Scientist: The target is histidinol dehydrogenase from Alphaproteobacteria, possibly just one domain of it: MFQLTSFEEIAGVTHGIEVLNPSLVARIRRAADQLNRHEIAAHLADAIIEAADAAHVRSFEEAQFGEASADAVVDCEYHDELAAAWSLVAAEHQLVSPDLLFGLDGLVH

The starting binder is a nanobody, numbered sequentially along its chain: QVQLVESGGGLVQAGGSLRLSCAASGFTFNPRIIAWYRQAPGKEREWVAAIIRPGFEIKYADSVKGRFTISRDNAKNTVYLQMNSLKPEDTAVYYCYVYSGRSYWGQGTQVTVSA

This is the structural model for those sequences.
Amino acid sequence: MFQLTSFEEIAGVTHGIEVLNPSLVARIRRAADQLNRHEIAAHLADAIIEAADAAHVRSFEEAQFGEASADAVVDCEYHDELAAAWSLVAAEHQLVSPDLLFGLDGLVH
Amino acid sequence: QVQLVESGGGLVQAGGSLRLSCAASGFTFNPRIIAWYRQAPGKEREWVAAIIRPGFEIKYADSVKGRFTISRDNAKNTVYLQMNSLKPEDTAVYYCYVYSGRSYWGQGTQVTVSA
Repeated sequence: MFQLTSFEEIAGVTHGIEVLNPSLVARIRRAADQLNRHEIAAHLADAIIEAADAAHVRSFEEAQFGEASADAVVDCEYHDELAAAWSLVAAEHQLVSPDLLFGLDGLVH
Repeated sequence: QVQLVESGGGLVQAGGSLRLSCAASGFTFNPRIIAWYRQAPGKEREWVAAIIRPGFEIKYADSVKGRFTISRDNAKNTVYLQMNSLKPEDTAVYYCYVYSGRSYWGQGTQVTVSA
């Protein structure tokens, strides 16, 4: 019997976040309770895309201006945490396999 | 299929003005970065001006501050570069750049400033 704790640990580690904000996770879980499987997957996909876009903006500012603005840094932190929380909740709903989680985290495994 | 088409380039005397336009077309257009770049003969492409979100920051290269203005019209999906007090050193091909999930470049429009 596989434990749910293993999925939660993998999801948290795959985004470089060892401990997720419990209040954020609770809010995402409540939102997911009102959603079907396709809607949860769409929220996860959107969260991942927004995190990648925020990272690109941060990198653009670093390259062009020598440092990222506070807004870009905060936006990255916010979207990274949101993507991690949706990854966790999607895994709880059996939407993301362990193999897919490893692919999302570092394109390894 | 986002496409960017620049227009408004041409020949102008020093001290003159030009307004470049970049029309964007595609399914959904919500860019995180909008910028203009330019490339003079024999030089590398250089950044000129940008509109960046979040925060909706507008930034200019030092060489154009106070002379150039970047703007956008969301209803028309069009980006503008108003260029005033033009100098011969502004002579270049000007490229529109947009980041929205990936990078998009226009084909460029020639600006030539005669002494």

Colleague: All the structures and outcomes here are a model's predictions, plausible but unverified by measurement.

Scientist: The binder's Gly101, in CDR3, only grazes the target's Asp53. What would you expect from G101R?

Colleague: Expect stronger binding, probably, so this variant becomes the current lead. Arg101 rests against the target's Ile49. Its long side chain likely adds contact that glycine cannot, and its positive charge may suit this acidic helix.

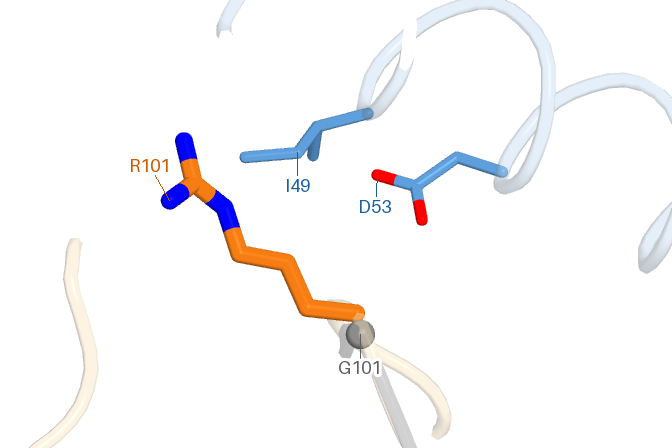
G101R near the target's Ile49 and Asp53, with the old side chain gray, the new one orange and target residues blue. Only one of the repeated predictions is pictured each time, with dashes for its possible hydrogen bonds; the description keeps to bonds found in a majority of the models.

Scientist: Arg32, in CDR1, forms salt bridges with the target's Glu50 and Asp75 and lies against Asp53 and Val57. With R32F and R101L together, is predicted binding stronger or weaker?

Colleague: Much weaker, and the model cannot place the variant reliably. Removing positive charge opposite an acidic surface could be responsible, as could the bulky ring at 32.

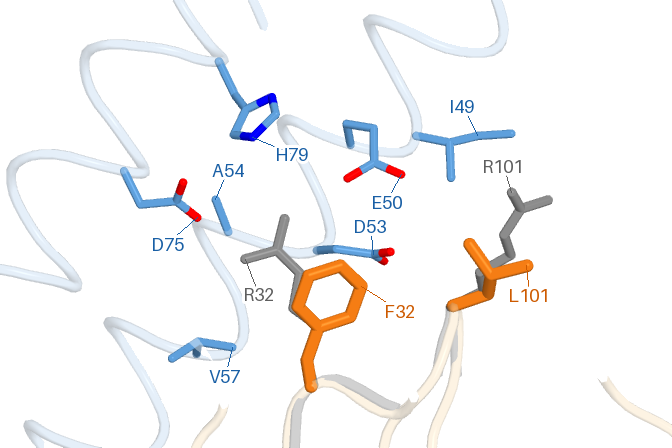
R32F and R101L laid onto the earlier pose, near the target's Ile49, Glu50, Asp53 and Asp75.

Scientist: Gly55, in CDR2, brushes the target's Asp71. Tyr99, in CDR3, hydrogen-bonds to the target's Asp53 and leans on it and His56, while Arg101 meets Ile49. Are G55K, Y99Q and R101H together a predicted upgrade?

Colleague: No, a large downgrade, with no dependable binding position. Losing the ring at 99 may matter, but the simultaneous changes obscure the cause.

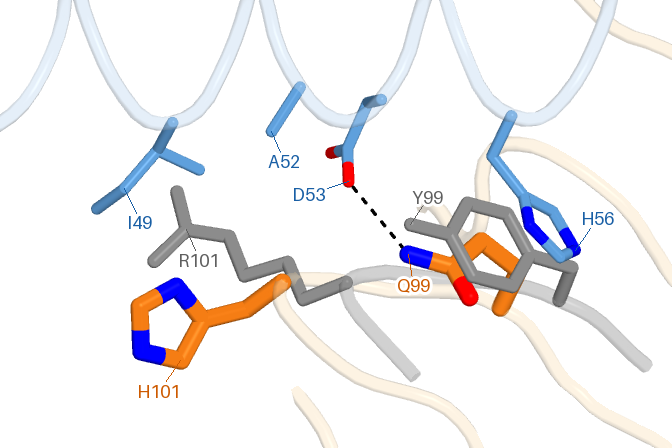
Y99Q and R101H near the target's Ile49, Asp53 and His56.

Scientist: Pro54, in CDR2, sits against the target's Asp71 and Asp75. Say we make P54V. Gain, loss or no real change?

Colleague: A predicted gain, and it joins the current lead. Val54 keeps those contacts and reaches the target's Ala72. The binder's Arg32 adds a salt bridge to Asp53, though its Ile52 loses Glu61. Valine may fit this helix better, or removing proline may let the loop settle.

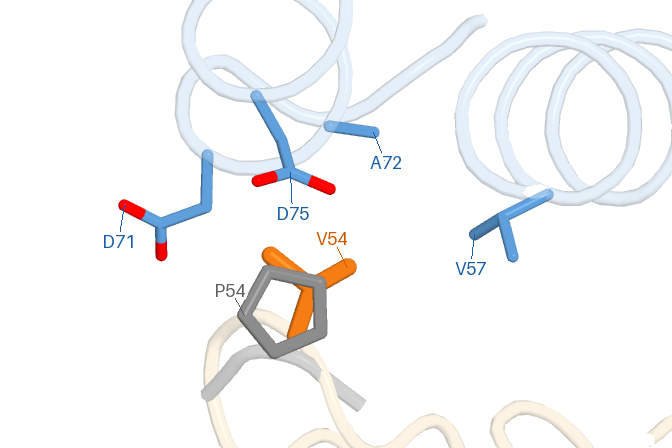
P54V near the target's Asp71, Ala72 and Asp75, with the old binder laid onto the new pose.

Scientist: Next door, Gly55 still hardly meets the target's Asp71. What would you expect from G55H?

Colleague: Expect much weaker binding. His55 hydrogen-bonds to the target's Glu61 and Ser69 and touches Asp71, but the binder's Val54 loses Asp71 and Ala72. The loop may need glycine's small size or backbone freedom to seat Val54, and new hydrogen bonds apparently cannot compensate.

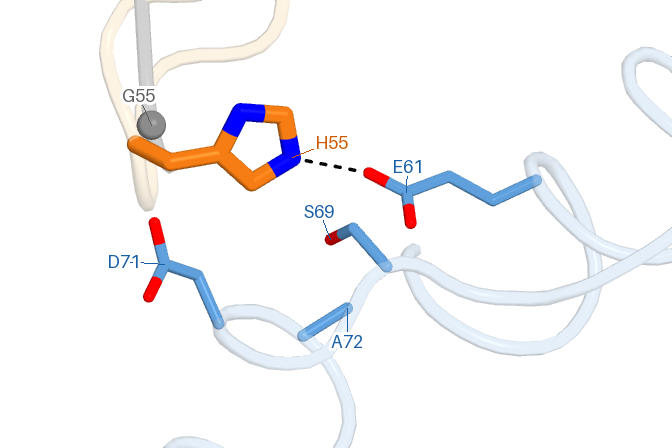
G55H among the target's Glu61, Ser69, Asp71 and Ala72.

Scientist: Tyr99 lies against the target's Asp53 and His56, hydrogen-bonding to the former. Would Y99L alone make a stronger or weaker binder?

Colleague: Far weaker, by prediction, and its placement becomes uncertain. Leucine is hydrophobic but lacks both the hydroxyl and the flat ring, so a greasy side chain alone seems insufficient here.

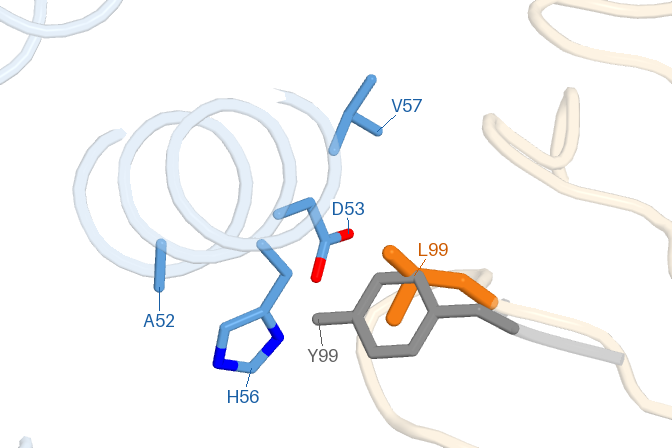
Y99L beside the target's Asp53, His56 and Val57.

Scientist: In CDR2, Ala50 touches the target's Phe60, Val54 touches Asp71, Ala72 and Asp75, and Gly55 skims Asp71. Do A50L, V54L and G55S upgrade the current lead?

Colleague: No, they are a large predicted downgrade, without a trustworthy bound structure. Each enlarges a residue close to the target, so crowding is plausible, though none can be singled out.

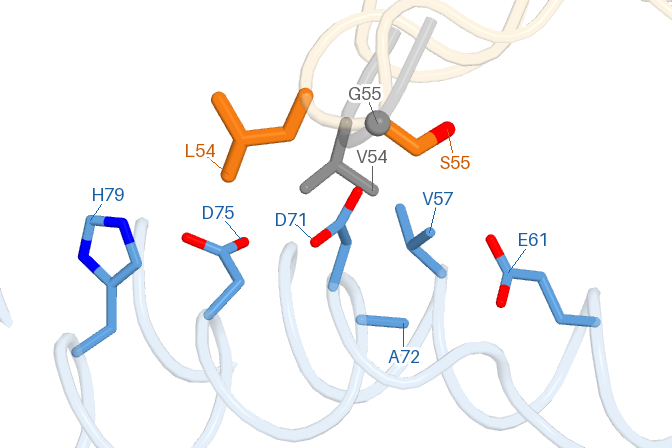
V54L and G55S near the target's Asp71, Ala72 and Asp75.

Scientist: Tyr97, in CDR3, hydrogen-bonds to the target's His56. Say we put in Y97N. Gain, loss or no real change?

Colleague: A predicted loss. Asn97 makes no lasting contact with the target, probably because it is too short to reach His56. The binder's Ile52 regains Glu61 and the backbone of its Arg101 hydrogen-bonds to Asp53, but these do not make up for it.

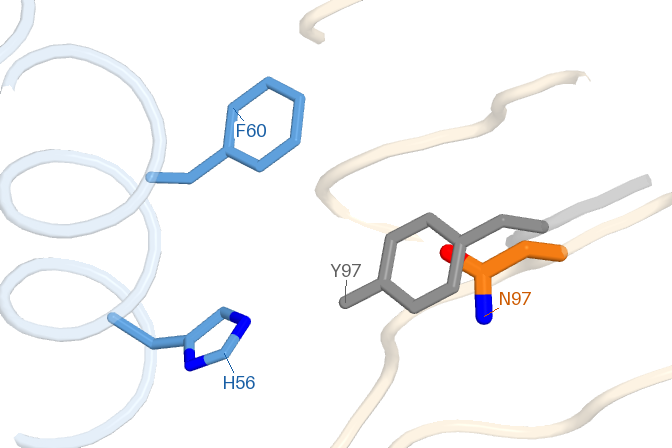
Y97N near the target's His56 and Phe60.

Scientist: Arg32 now pairs with the target's Glu50, Asp53 and Asp75 and touches Val57. What would you expect from R32V?

Colleague: Expect roughly unchanged binding, so the current lead stays. Val32 touches Asp53 and Val57 but forms no salt bridges. The binder's Tyr99 loses its hydrogen bond to Asp53, while Arg101's backbone gains one and Ile52 meets Glu61. Those salt bridges may be worth less than they look, since charged groups must shed water to pair.

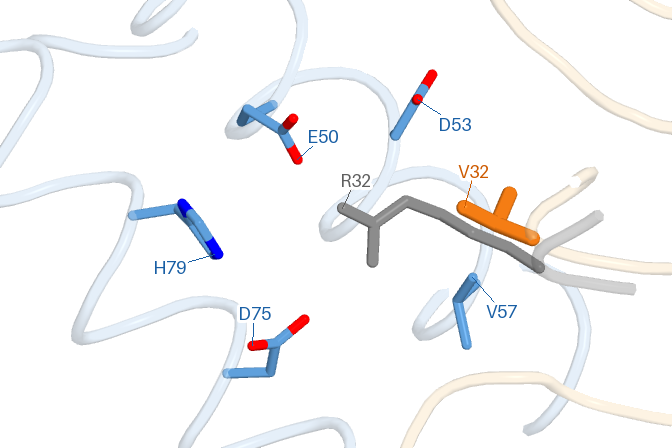
R32V near the target's Glu50, Asp53, Val57 and Asp75.

Scientist: In CDR3, Tyr97 bonds to the target's His56, Tyr99 engages Asp53 and His56, and Arg101 touches Ile49. With Y97L, Y99F and R101S, stronger or weaker?

Colleague: Much weaker in the prediction, with no convincing way to dock. Leucine cannot make Tyr97's hydrogen bond and serine lacks arginine's reach, which echoes earlier results. This says little about Phe99 itself.

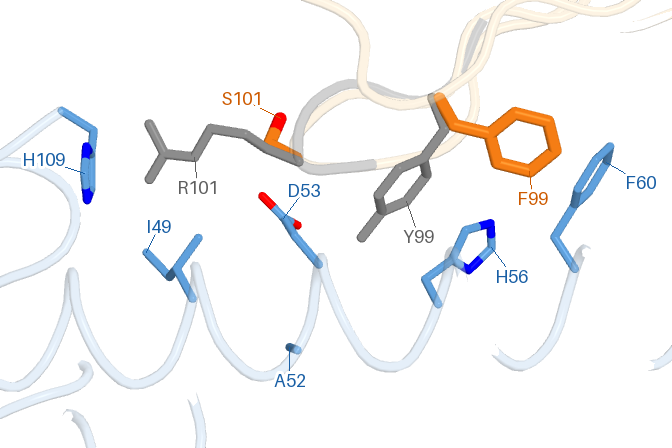
Y99F and R101S laid onto the earlier pose, near the target's Ile49, Asp53 and His56.

Scientist: Take Gly55, at the edge of the target's Asp71, and Tyr99, against Asp53 and His56. Is G55K with Y99V an upgrade?

Colleague: No, a steep predicted downgrade, and the model finds no clear placement. Either change could explain it, since adding a side chain at 55 and removing the ring at 99 have each hurt alone.

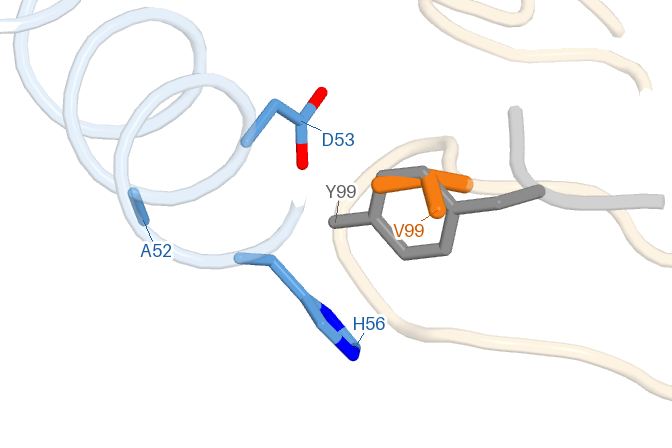
Y99V near the target's Ala52, Asp53 and His56.

Scientist: Arg32 pairs with the target's Glu50, Asp53 and Asp75, and Tyr99 hydrogen-bonds to Asp53. Say we combine R32K and Y99F. Gain, loss or no real change?

Colleague: A predicted gain, and both enter the current lead. Lys32 keeps the salt bridges to Glu50 and Asp53 but gives up Asp75 and Val57. Phe99 stays against Asp53 and His56 without the hydrogen bond, suggesting that the ring matters more than the hydroxyl. The contacts don't explain the improvement, and neither change can take sole credit.

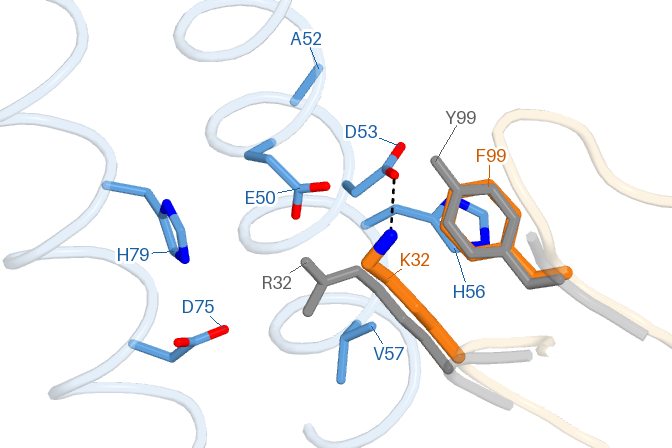
R32K and Y99F near the target's Glu50, Asp53, His56 and Asp75.

Scientist: Ile33, in CDR1, lies against the target's Val57 and Phe60, and Arg101 against Ile49. What would you expect from I33M with R101E?

Colleague: Expect much weaker binding. Met33 keeps Phe60 but loses Val57, while Glu101 retains Ile49 and hydrogen-bonds to Asp53 through its backbone. The binder's Lys32 trades its Asp53 salt bridge for Asp75, and its Ile52 leaves Phe65. A poorer hydrophobic fit or negative charge near the acidic helix could be responsible.

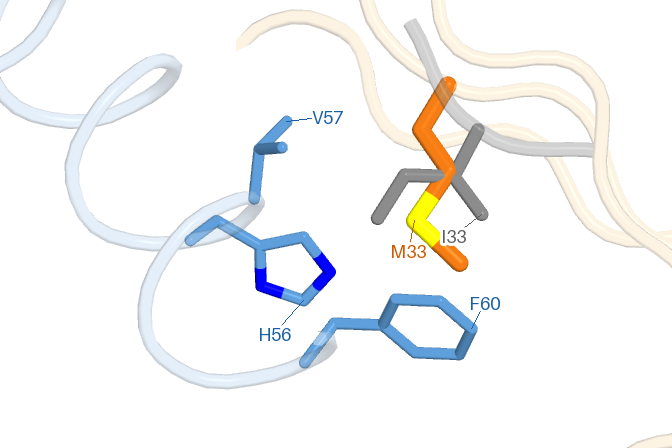
I33M near the target's His56, Val57 and Phe60.

Scientist: Tyr97 hydrogen-bonds to the target's His56 and now also touches Phe60. Does Y97W give a stronger or weaker binder?

Colleague: Far weaker is the prediction, and the bound arrangement is unclear. Tryptophan is bulkier and holds its hydrogen-bond donor elsewhere. Since asparagine also fared worse, this spot seems to suit tyrosine's particular length and shape.

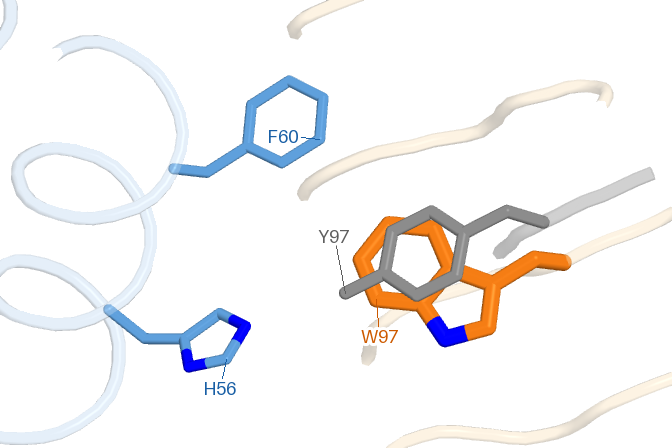
Y97W beside the target's His56 and Phe60.

Scientist: Ile52, in CDR2, nestles against the target's Phe60 and Phe65. Is I52F an upgrade?

Colleague: No, a large predicted downgrade. Phe52 touches both rings and Glu61, but the binder's Trp47 loses Gln64, its Ala50 loses Phe60, and its Tyr97 loses the hydrogen bond to His56. The larger side chain probably props the surfaces apart.

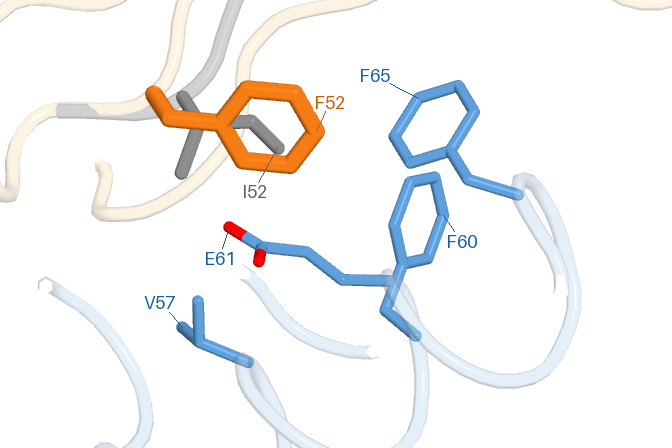
I52F among the target's Phe60, Glu61 and Phe65.

Scientist: Asn30, in CDR1, has no consistent target contact. Glu57, in CDR2, hydrogen-bonds to the target's Ser69 but sits near the like charges of Glu61 and Asp71. With N30S and E57T, gain, loss or no real change?

Colleague: No real change is predicted, so neither is kept. Neither Ser30 nor Thr57 holds on to the target. Relief from repulsion may simply offset the lost hydrogen bond.

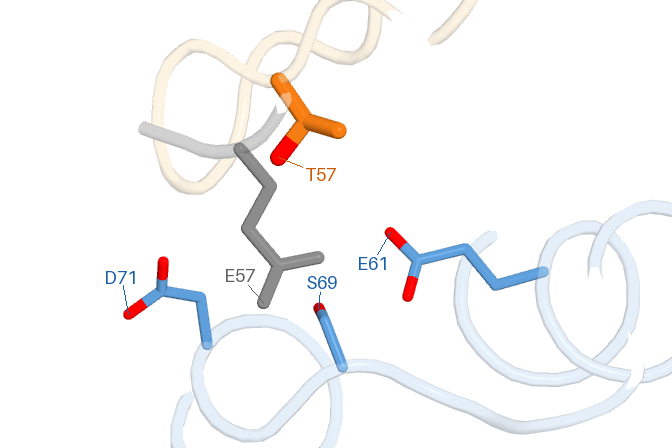
E57T near the target's Glu61, Ser69 and Asp71.

Scientist: Ile52 touches the target's Phe60 and Phe65, and Glu57 lies by Glu61, Ser69 and Asp71. Ser103, in CDR3, just reaches the target's His56. What would you expect from I52V, E57T and S103E?

Colleague: Expect stronger binding, probably, and all are kept. Val52 retains both rings, Thr57 grazes Phe65, and Glu103 lies against His56 and hydrogen-bonds to it. The binder's Ala50 gains Phe65 and its Phe99 gains Val57. Closer seating around the smaller valine and the new hydrogen bond are both plausible reasons, but neither is isolated.

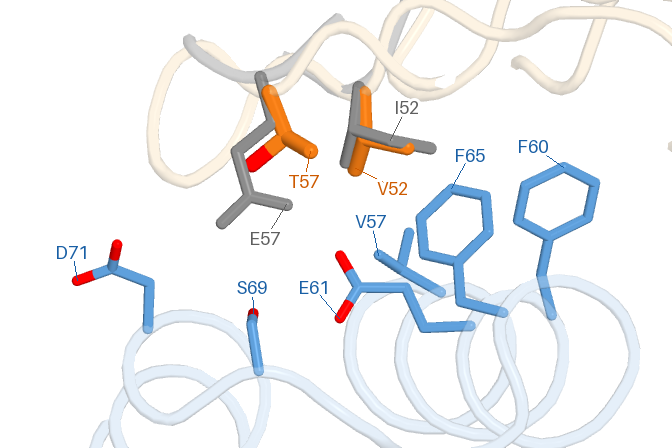
I52V and E57T near the target's Phe60, Glu61, Phe65 and Asp71.

Scientist: Which design is best overall?

Colleague: That variant, which carries R32K, I52V, P54V, E57T, Y99F, G101R and S103E. It is predicted to bind far better than the start, with a confidently modelled interface: QVQLVESGGGLVQAGGSLRLSCAASGFTFNPKIIAWYRQAPGKEREWVAAIVRVGFTIKYADSVKGRFTISRDNAKNTVYLQMNSLKPEDTAVYYCYVFSRREYWGQGTQVTVSA

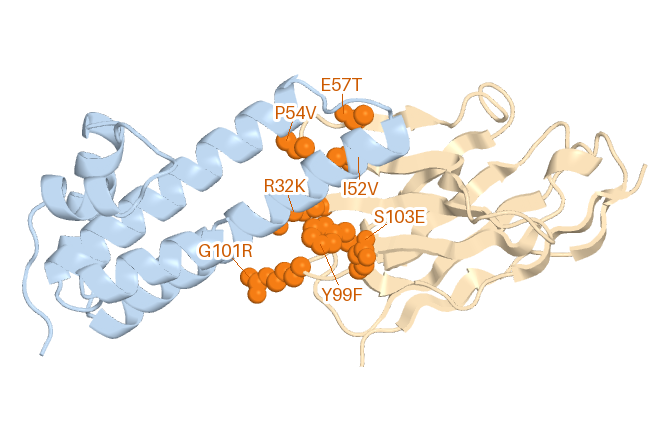
The final complex, with the target pale blue, the binder pale orange and side chains that differ from the start as orange spheres.

Scientist: So what does this target want from a binder?

Colleague: The predictions favor a close hydrophobic fit over the target's Val57, Phe60 and Phe65, using the binder's Ile33, Ala50 and a compact branched residue at 52. Framework residues Tyr37, Trp47 and Lys59 support this around the target's Gln64 and Phe65. In CDR2, they favor valine at 54 against the target's Asp71, Ala72 and Asp75, followed by glycine at 55.

The target's His56 is best served by tyrosine at 97 and an aromatic ring at 99, with Glu103 a possible further help. Arginine at 101 reaches the target's Ile49. Lysine at 32 complements the target's Glu50 and Asp53, although charge there appears optional.

The predictions argue against extra bulk at 52 or 55, shorter or larger replacements for Tyr97, and losing the ring at 99. Negative charge at 101 is suspect, though it never appears alone. New contacts seem worthwhile mainly when the neighboring residues stay seated.